# Side-chain substitutions in a minibinder for DarP

The target is the dual-action ribosomal maturation protein DarP from Gammaproteobacteria.

Target sequence: MKELDEDGLVVRPNKTRLKRELADLQSLVMEIIALGPGDRARLHLDDKFLEGVALAAKMKPSTGRNRQVKYLVKLLQKQDLDQVRHWFETRNSKHAEENRHFHALEQWRDRLVEEGDAALGEFLEQFPQTDRQQLRALIRGAVKEKSTGKPAGAGRKLFRMLRENSVES

Starting binder sequence: VDDWLPYEMYEKAKLLFELLDNPGAPGAAARIEAKKAGMTEEEFDKMYKMYNLGELEFFVERNQ

This is the structural model for those sequences.
Amino acid sequence: MKELDEDGLVVRPNKTRLKRELADLQSLVMEIIALGPGDRARLHLDDKFLEGVALAAKMKPSTGRNRQVKYLVKLLQKQDLDQVRHWFETRNSKHAEENRHFHALEQWRDRLVEEGDAALGEFLEQFPQTDRQQLRALIRGAVKEKSTGKPAGAGRKLFRMLRENSVES
Amino acid sequence: VDDWLPYEMYEKAKLLFELLDNPGAPGAAARIEAKKAGMTEEEFDKMYKMYNLGELEFFVERNQ
């Protein structure tokens, strides 16, 4: 059956576009396989598809795995792709935000250990709810831990305190 | 976190975090238990460094 566009011309499938769409679906299948089981369950995809994904996730790279991926692409074509892509966009955005916060904490930890009171004053200015005496004690512990090279949990406790006090309410 | 650990490492990271976040648990004992669970020396060294910097907890929490 031939469809016509608004000018009366025959509409044909764009084979180059179709190849890109299939490659995009394969990449999406590979992303879904790479998810943990909890994240896969939160996608609310068809049970047959999810069972096939779990199988592929256990397979070593092989021609058999490639065949399983191709089968999953066919199954994924029948799913709500907009829902799946939106879920990944939301997840990726959340992860990017978390990464930025984490890197800020790394910088604070390193500055507090290296610069001492100058960085401490700046941190307290930005996060005034922070217990100054407790933070100073943790910084001293982390400095000592770095100098001795013996892990004692001080750096970890410092990082945890920074994380707890840098959350904006 | 793309430069941290892939998700397939989550179970190993969770195991190691639980071994290390226990009072009186020395790193040598944790290394032995991690090796029994199939963790390579490279994997252990990376995650142990992350643990001592407070980073491993963040990864474990994200992937719960």

All structures and binding effects here are computed rather than measured, so they may be mistaken.

## The binder's N-terminus

What happens with V1P, at the tip of the binder's opening loop, where V1 rests against target N99?

Result: Predicted affinity decreases sharply, and the starting design remains the baseline, the best design so far. The variant has no reliably modelled placement on the target. Proline restricts the backbone, but the contact with N99 does not by itself explain so large an effect.

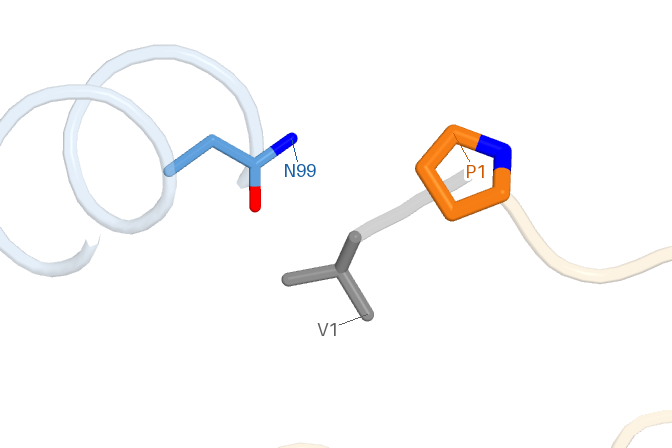
V1P overlaid on the baseline pose near target N99, with the old side chain gray, the new one orange and target residues blue. The close-ups each come from a single predicted structure, whose polar contacts are dashed; the text goes by what most predictions agree on, which may be fewer bonds.

## Facing target R156 and R160

Binder E57, in helix 4, forms a salt bridge with target R160. What does E57D do?

Result: Computed binding goes down steeply, and no convincing complex emerges. Aspartate keeps the negative charge but is one methylene shorter, so the salt bridge probably depends on the reach of glutamate.

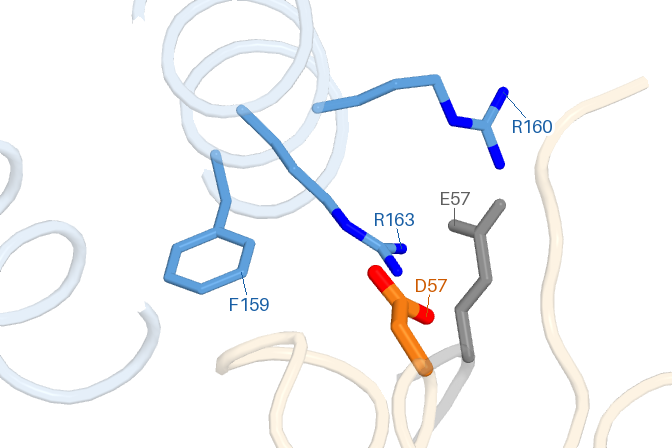
E57D overlaid on the baseline pose, with target F159, R160 and R163.

How does E57N fare, with an amide replacing the same partner of target R160?

Result: The substitution is computed to be strongly unfavorable, and the binder's placement is uncertain. Asparagine is both shorter and neutral, which likely leaves it unable to stand in for the salt bridge.

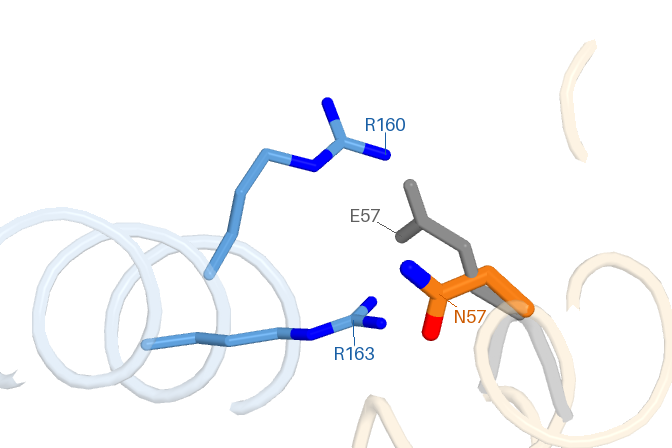
E57N superimposed on the baseline pose beside target R160 and R163.

In helix 1, binder D21 forms a salt bridge with target R156. What follows from D21Y?

Result: Predicted affinity decreases. No dependable bound structure is available, but a bulky, neutral ring is plausibly a poorer partner for this arginine than a carboxylate.

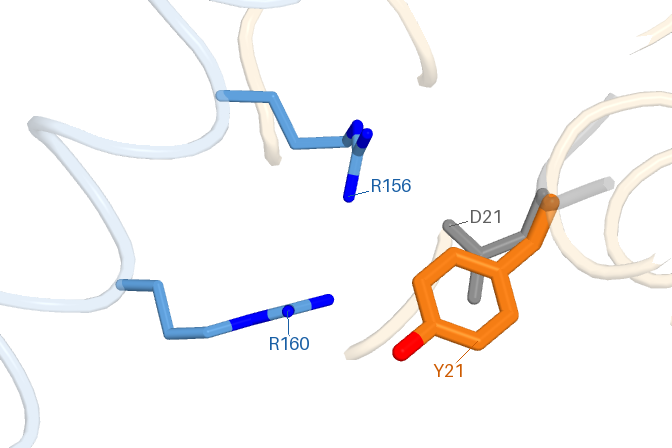
D21Y placed on the baseline pose, with target R156 and R160.

## Around target F102, R109 and the nearby arginines

What if E55G, F58L and R62A are combined in helix 4? Binder E55 lies against target F102, pairs with R109 and sits near the like-charged E106. Binder F58 contacts target E98, F102 and R163. Binder R62 leans on target H95, hydrogen bonds to its backbone and to N99, and forms a salt bridge with E98.

Result: There is a large drop in computed binding, with no settled pose. All three side chains shrink, charged groups disappear, and glycine tends to destabilize helices. Any of these could contribute, and the variant does not separate them.

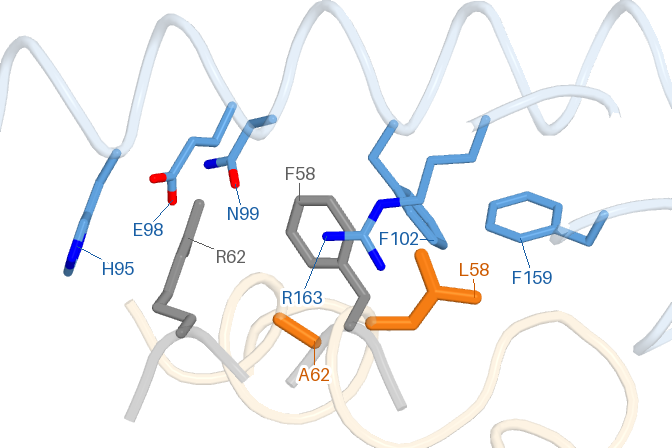
R62A and F58L overlaid on the baseline pose, with target H95, E98, N99, F102, F159 and R163.

In helix 3, binder Y51 lies along target R156 and hydrogen bonds to it, while binder L53 contacts target R109 through packing and a backbone hydrogen bond. How do Y51L and L53F perform together?

Result: The pair is computed to be unfavorable, and its bound geometry is unclear. Losing the tyrosine hydroxyl may matter, as may fitting a larger ring beside R109.

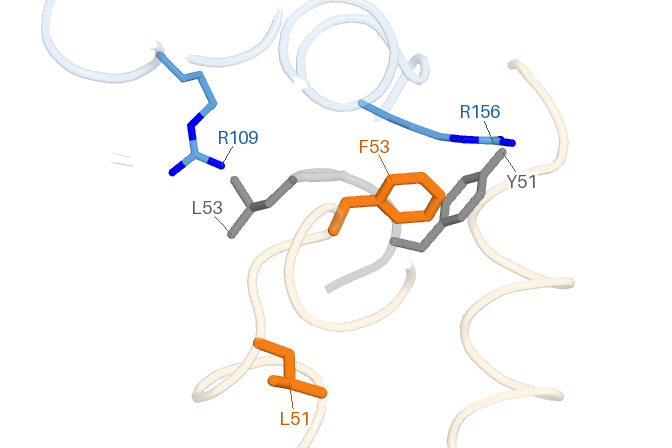
Y51L and L53F with target R109 and R156.

What comes of D21N with E57Y, which alter the binder's salt-bridge partners for target R156 and R160, respectively?

Result: Predicted affinity decreases greatly, so the starting design is still the baseline. The variant cannot be placed with confidence. Removing negative charge opposite the arginines is a likely cause, consistent with the earlier substitutions at both positions.

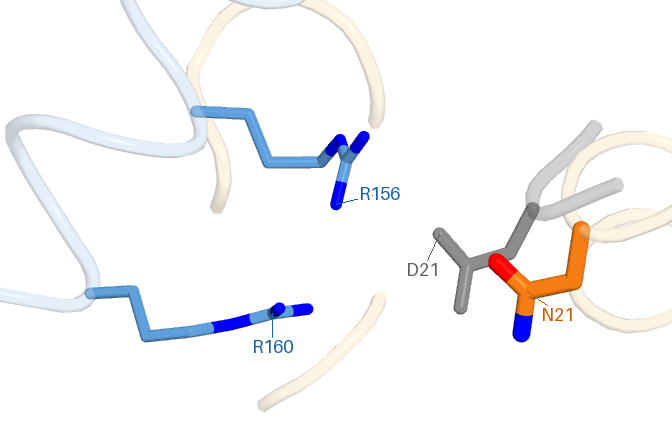
D21N superimposed on the baseline pose near target R156 and R160.

What does E55Y do alone, given that binder E55 touches target F102 and pairs with R109 while lying close to the acidic E106?

Result: Computed binding goes up, and this variant becomes the baseline. Y55 nestles against target F102, E106 and F159 and hydrogen bonds to E106 and R109, although binder L53 loses its packing against R109. Tyrosine probably suits this mixed site because it removes charge repulsion, offers a ring to the phenylalanines and still engages the polar side chains. Those gains appear to outweigh the lost salt bridge.

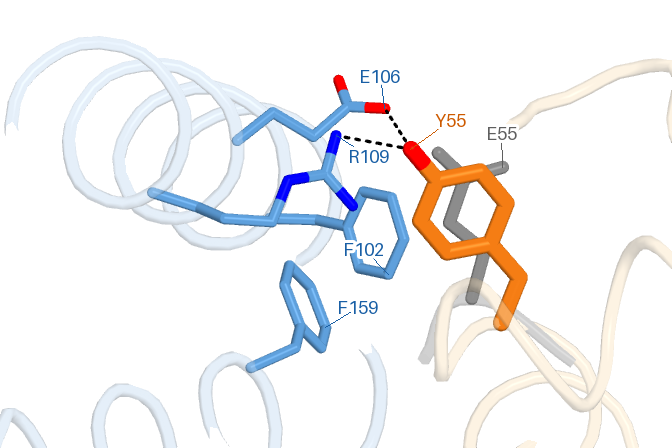
E55Y among target F102, E106, R109 and F159.

Binder W4 reaches from the opening loop to lie against target F102. What is the effect of W4I?

Result: Predicted affinity decreases, and W4 stays. I4 makes no lasting target contact. Elsewhere, binder Y55 loses its packing with target F159, as does binder F58 with target R163. The large indole may therefore both cover F102 and help seat helix 4.

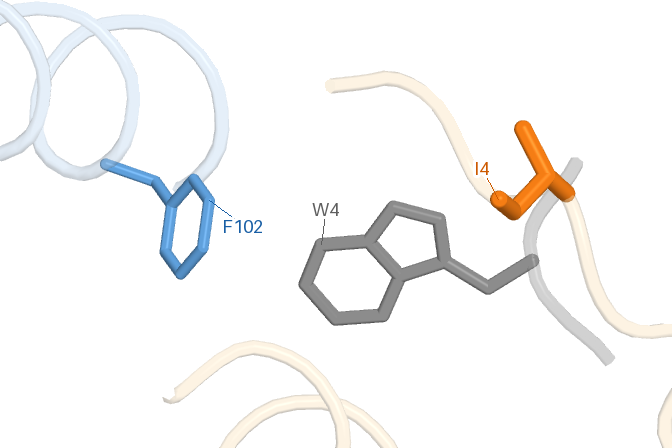
W4I beside target F102.

How do V1P, D2V and D21E behave together? In the current baseline, binder V1 contacts target N99, F102 and H103, binder D2 hydrogen bonds to target N99, and binder D21 forms salt bridges with target R156 and R160.

Result: The combination is computed to be favorable, and all three substitutions enter the baseline. P1 sits against F102, V2 only grazes N99, and E21 keeps the bridges to R156 and R160. The longer acid may meet the arginines more comfortably, but no single substitution can be credited. V1P alone is strongly unfavorable in the prediction for the starting design, so its effect seems to depend on the surrounding sequence.

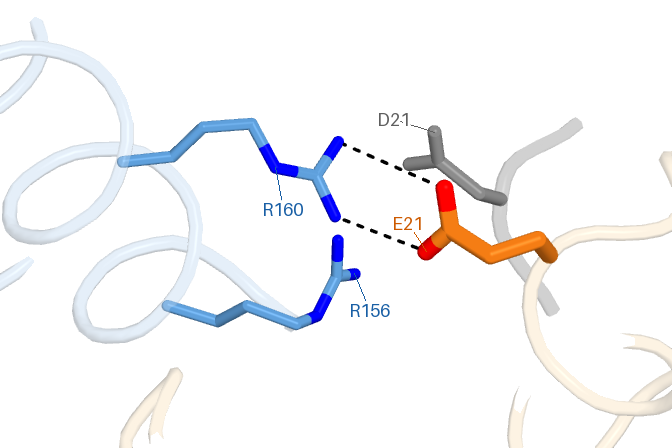
D21E with target R156 and R160.

What happens when E21D, Y55K and F58M are made at once? Binder E21 pairs with target R156 and R160, and binder F58 contacts target F102 and R163. Binder Y55 lies against target F102, E106 and F159, with hydrogen bonds to E106 and R109.

Result: Computed binding goes down, and the baseline holds. D21 bridges only to R156, K55 retains only the F102 contact, and M58 touches F102, F159 and R163. Binder V2 gains contact with target H95 and a backbone hydrogen bond to N99, and binder D3 gains a salt bridge with target R91, but these do not compensate. Losing the tyrosine's hydrogen bonds and placing lysine near R109 are plausible costs, though their effects are not isolated.

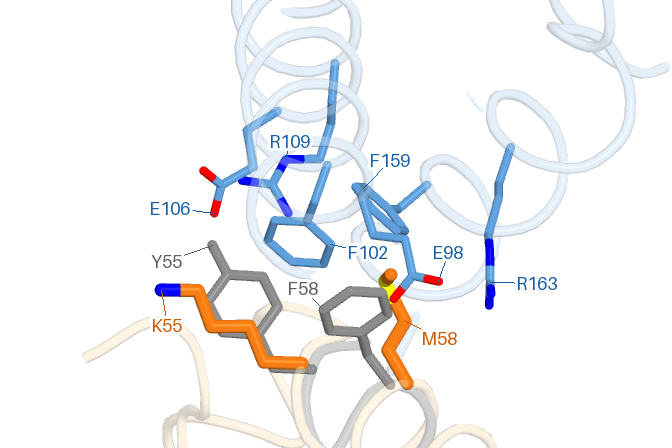
Y55K and F58M with target E98, F102, E106, R109, F159 and R163.

## Helices 1 and 4 near target R160 and R163

Binder E61, in helix 4, forms a salt bridge with target R163. What does E61Q change?

Result: Predicted affinity decreases, so E61 is retained. Q61 only brushes R163. Because glutamine is about the same size as glutamate, the missing charge is the likely reason.

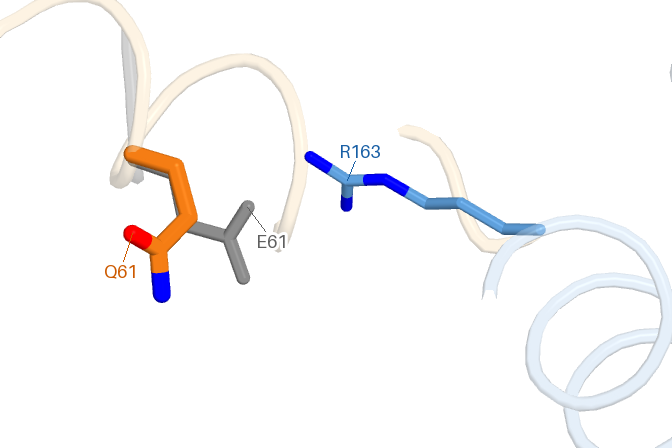
E61Q next to target R163.

Binder P23 lies in helix 1 and has no persistent contact with the target. How does P23R fare?

Result: Predicted affinity increases, and R23 joins the baseline. It has no persistent target contact either, so the contacts do not explain the gain. One possibility is that replacing proline, which lacks a backbone NH for helical hydrogen bonding, steadies helix 1.

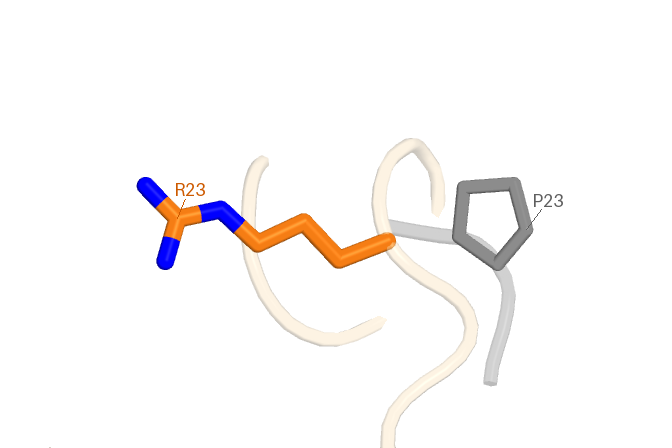
P23R, with no target residue near enough to be drawn.

With this baseline, binder E57 still pairs with target R160. What does E57D do here?

Result: It is again computed to be strongly unfavorable, with no trustworthy pose. The same outcome in two backgrounds supports the inference that this acid needs its full length.

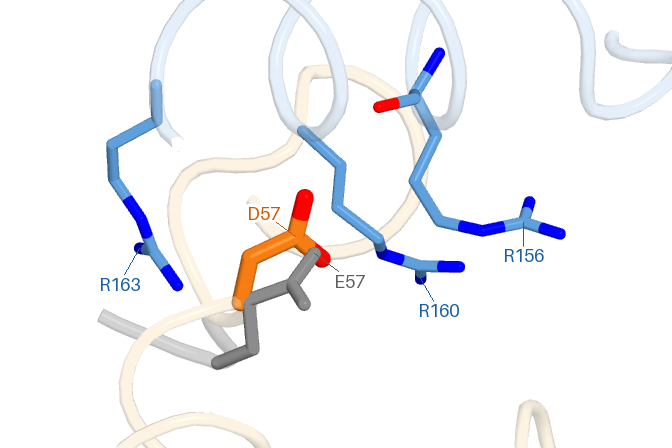
E57D overlaid on the baseline pose, with target R156, R160 and R163.

## From target H95 to R109, and the G36 loop

Binder P1 now makes only glancing contact with target H103 and E106. What follows from P1N?

Result: Computed binding is essentially unchanged, and P1 stays. N1 lightly touches H103. In this background, the terminal side chain seems to contribute little either way.

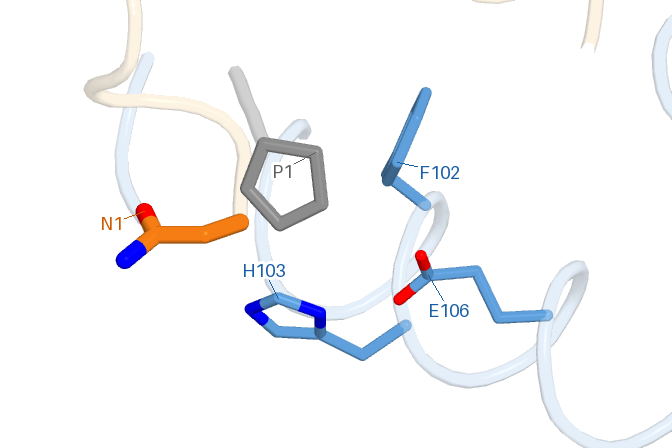
P1N near target F102, H103 and E106.

What is the effect of L53S with R62I? Binder L53 skims target R109, G155, R156 and F159. Binder R62 rests on target H95, forms a salt bridge with E98 and hydrogen bonds to N99.

Result: Predicted affinity decreases sharply, and the variant has no well-defined bound position. Isoleucine cannot reproduce the polar interactions of arginine, and serine removes hydrophobic bulk that may support helix 3. Either or both could be responsible.

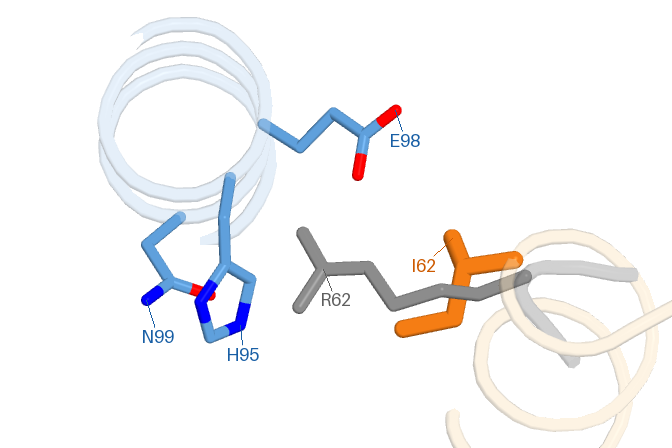
R62I with target H95, E98 and N99.

How do Y7F, L53M and F58Y perform as a set? Binder Y7, in helix 1, lies against target G36 and P37. Binder L53 has the light contacts just described, and binder F58 meets target F102 and R163.

Result: Computed binding goes down by a wide margin, and none of the three is kept. Without a reliable complex, the cause is unresolved. An added hydroxyl at position 58 might be hard to accommodate, but the other substitutions could also matter. Even conservative exchanges can carry a large predicted cost in combination.

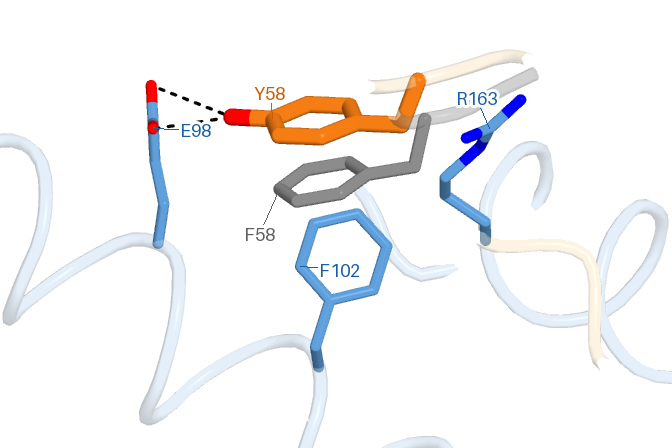
F58Y with target E98, F102 and R163.

Binder V2 now leans on target F102, while binder Y7 covers target G36 and P37. What do V2D and Y7V do together?

Result: The pair is computed to be favorable and becomes the baseline. The restored D2 hydrogen bonds to target N99, and binder P1 gains packing against N99 too. V7 keeps the G36 contact but gives up P37. Better anchoring of the opening loop may explain the gain, although the smaller residue at position 7 could also contribute.

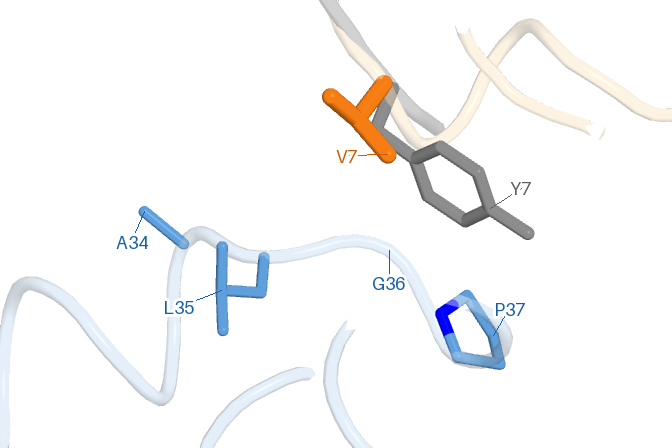
Y7V beside target A34, L35, G36 and P37.

What about V7I, which adds a methylene where binder V7 touches target G36?

Result: Predicted affinity stays about level, and V7 is retained. I7 also contacts G36, so the extra carbon apparently finds nothing further to engage.

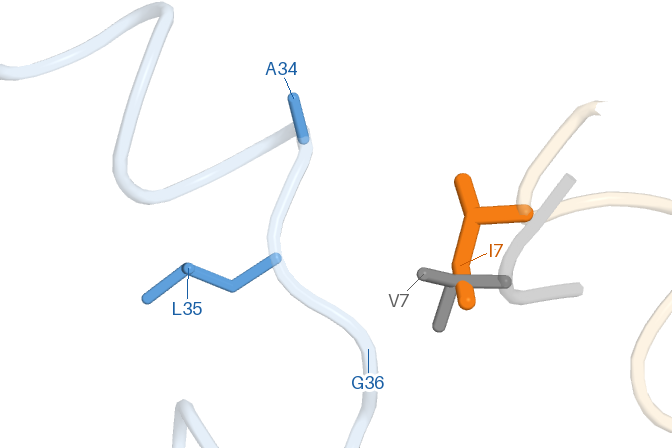
V7I beside target A34, L35 and G36.

## The whole interface

The best design overall is the baseline reached with V2D and Y7V. It differs from the start by V1P, Y7V, D21E, P23R and E55Y, with position 2 back at its original aspartate. Its predicted binding is far better than that of the starting design, and its interface is modelled with confidence.

Final binder sequence: PDDWLPVEMYEKAKLLFELLENRGAPGAAARIEAKKAGMTEEEFDKMYKMYNLGYLEFFVERNQ

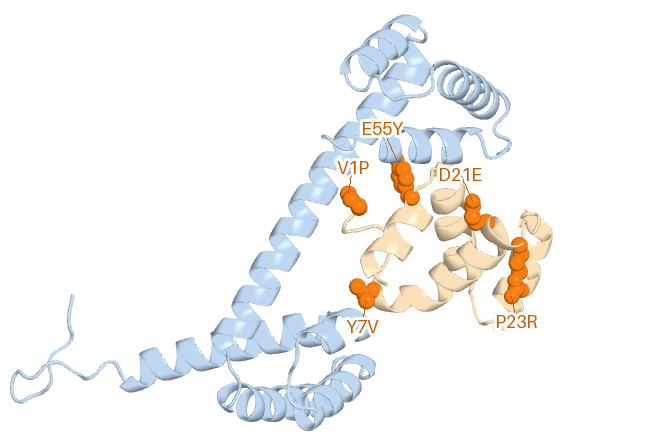
The final complex, with the target pale blue, the binder pale orange and side chains that differ from the start as orange spheres.

The predictions favor acids opposite the target's arginines: binder E21 facing R156 and R160, E57 facing R160, and E61 facing R163. Position 57 appears to need the full reach of glutamate, and position 61 its charge. Binder Y51 and N52 complete this region with hydrogen bonds to target R156, with N52 also resting on target P151.

Around target F102, the predictions favor aromatic side chains at binder W4, Y55 and F58. Single substitutions support W4 and Y55, the latter also hydrogen bonding to target E106 and R109. The case for keeping binder Y51, L53, F58 and R62 rests on combined variants. Target H95, E98 and N99 are met by the long, basic R62, with binder D2 adding a hydrogen bond to N99. Against the target's G36 loop, valine or isoleucine at binder position 7 is enough, and position 23, away from the interface, does better with arginine than with proline.

The changes to avoid, by these predictions, are shortening E57, neutralizing the acids that face the arginines, placing an acid at position 55 beside target E106, and trading the rings around target F102 for smaller or charged side chains.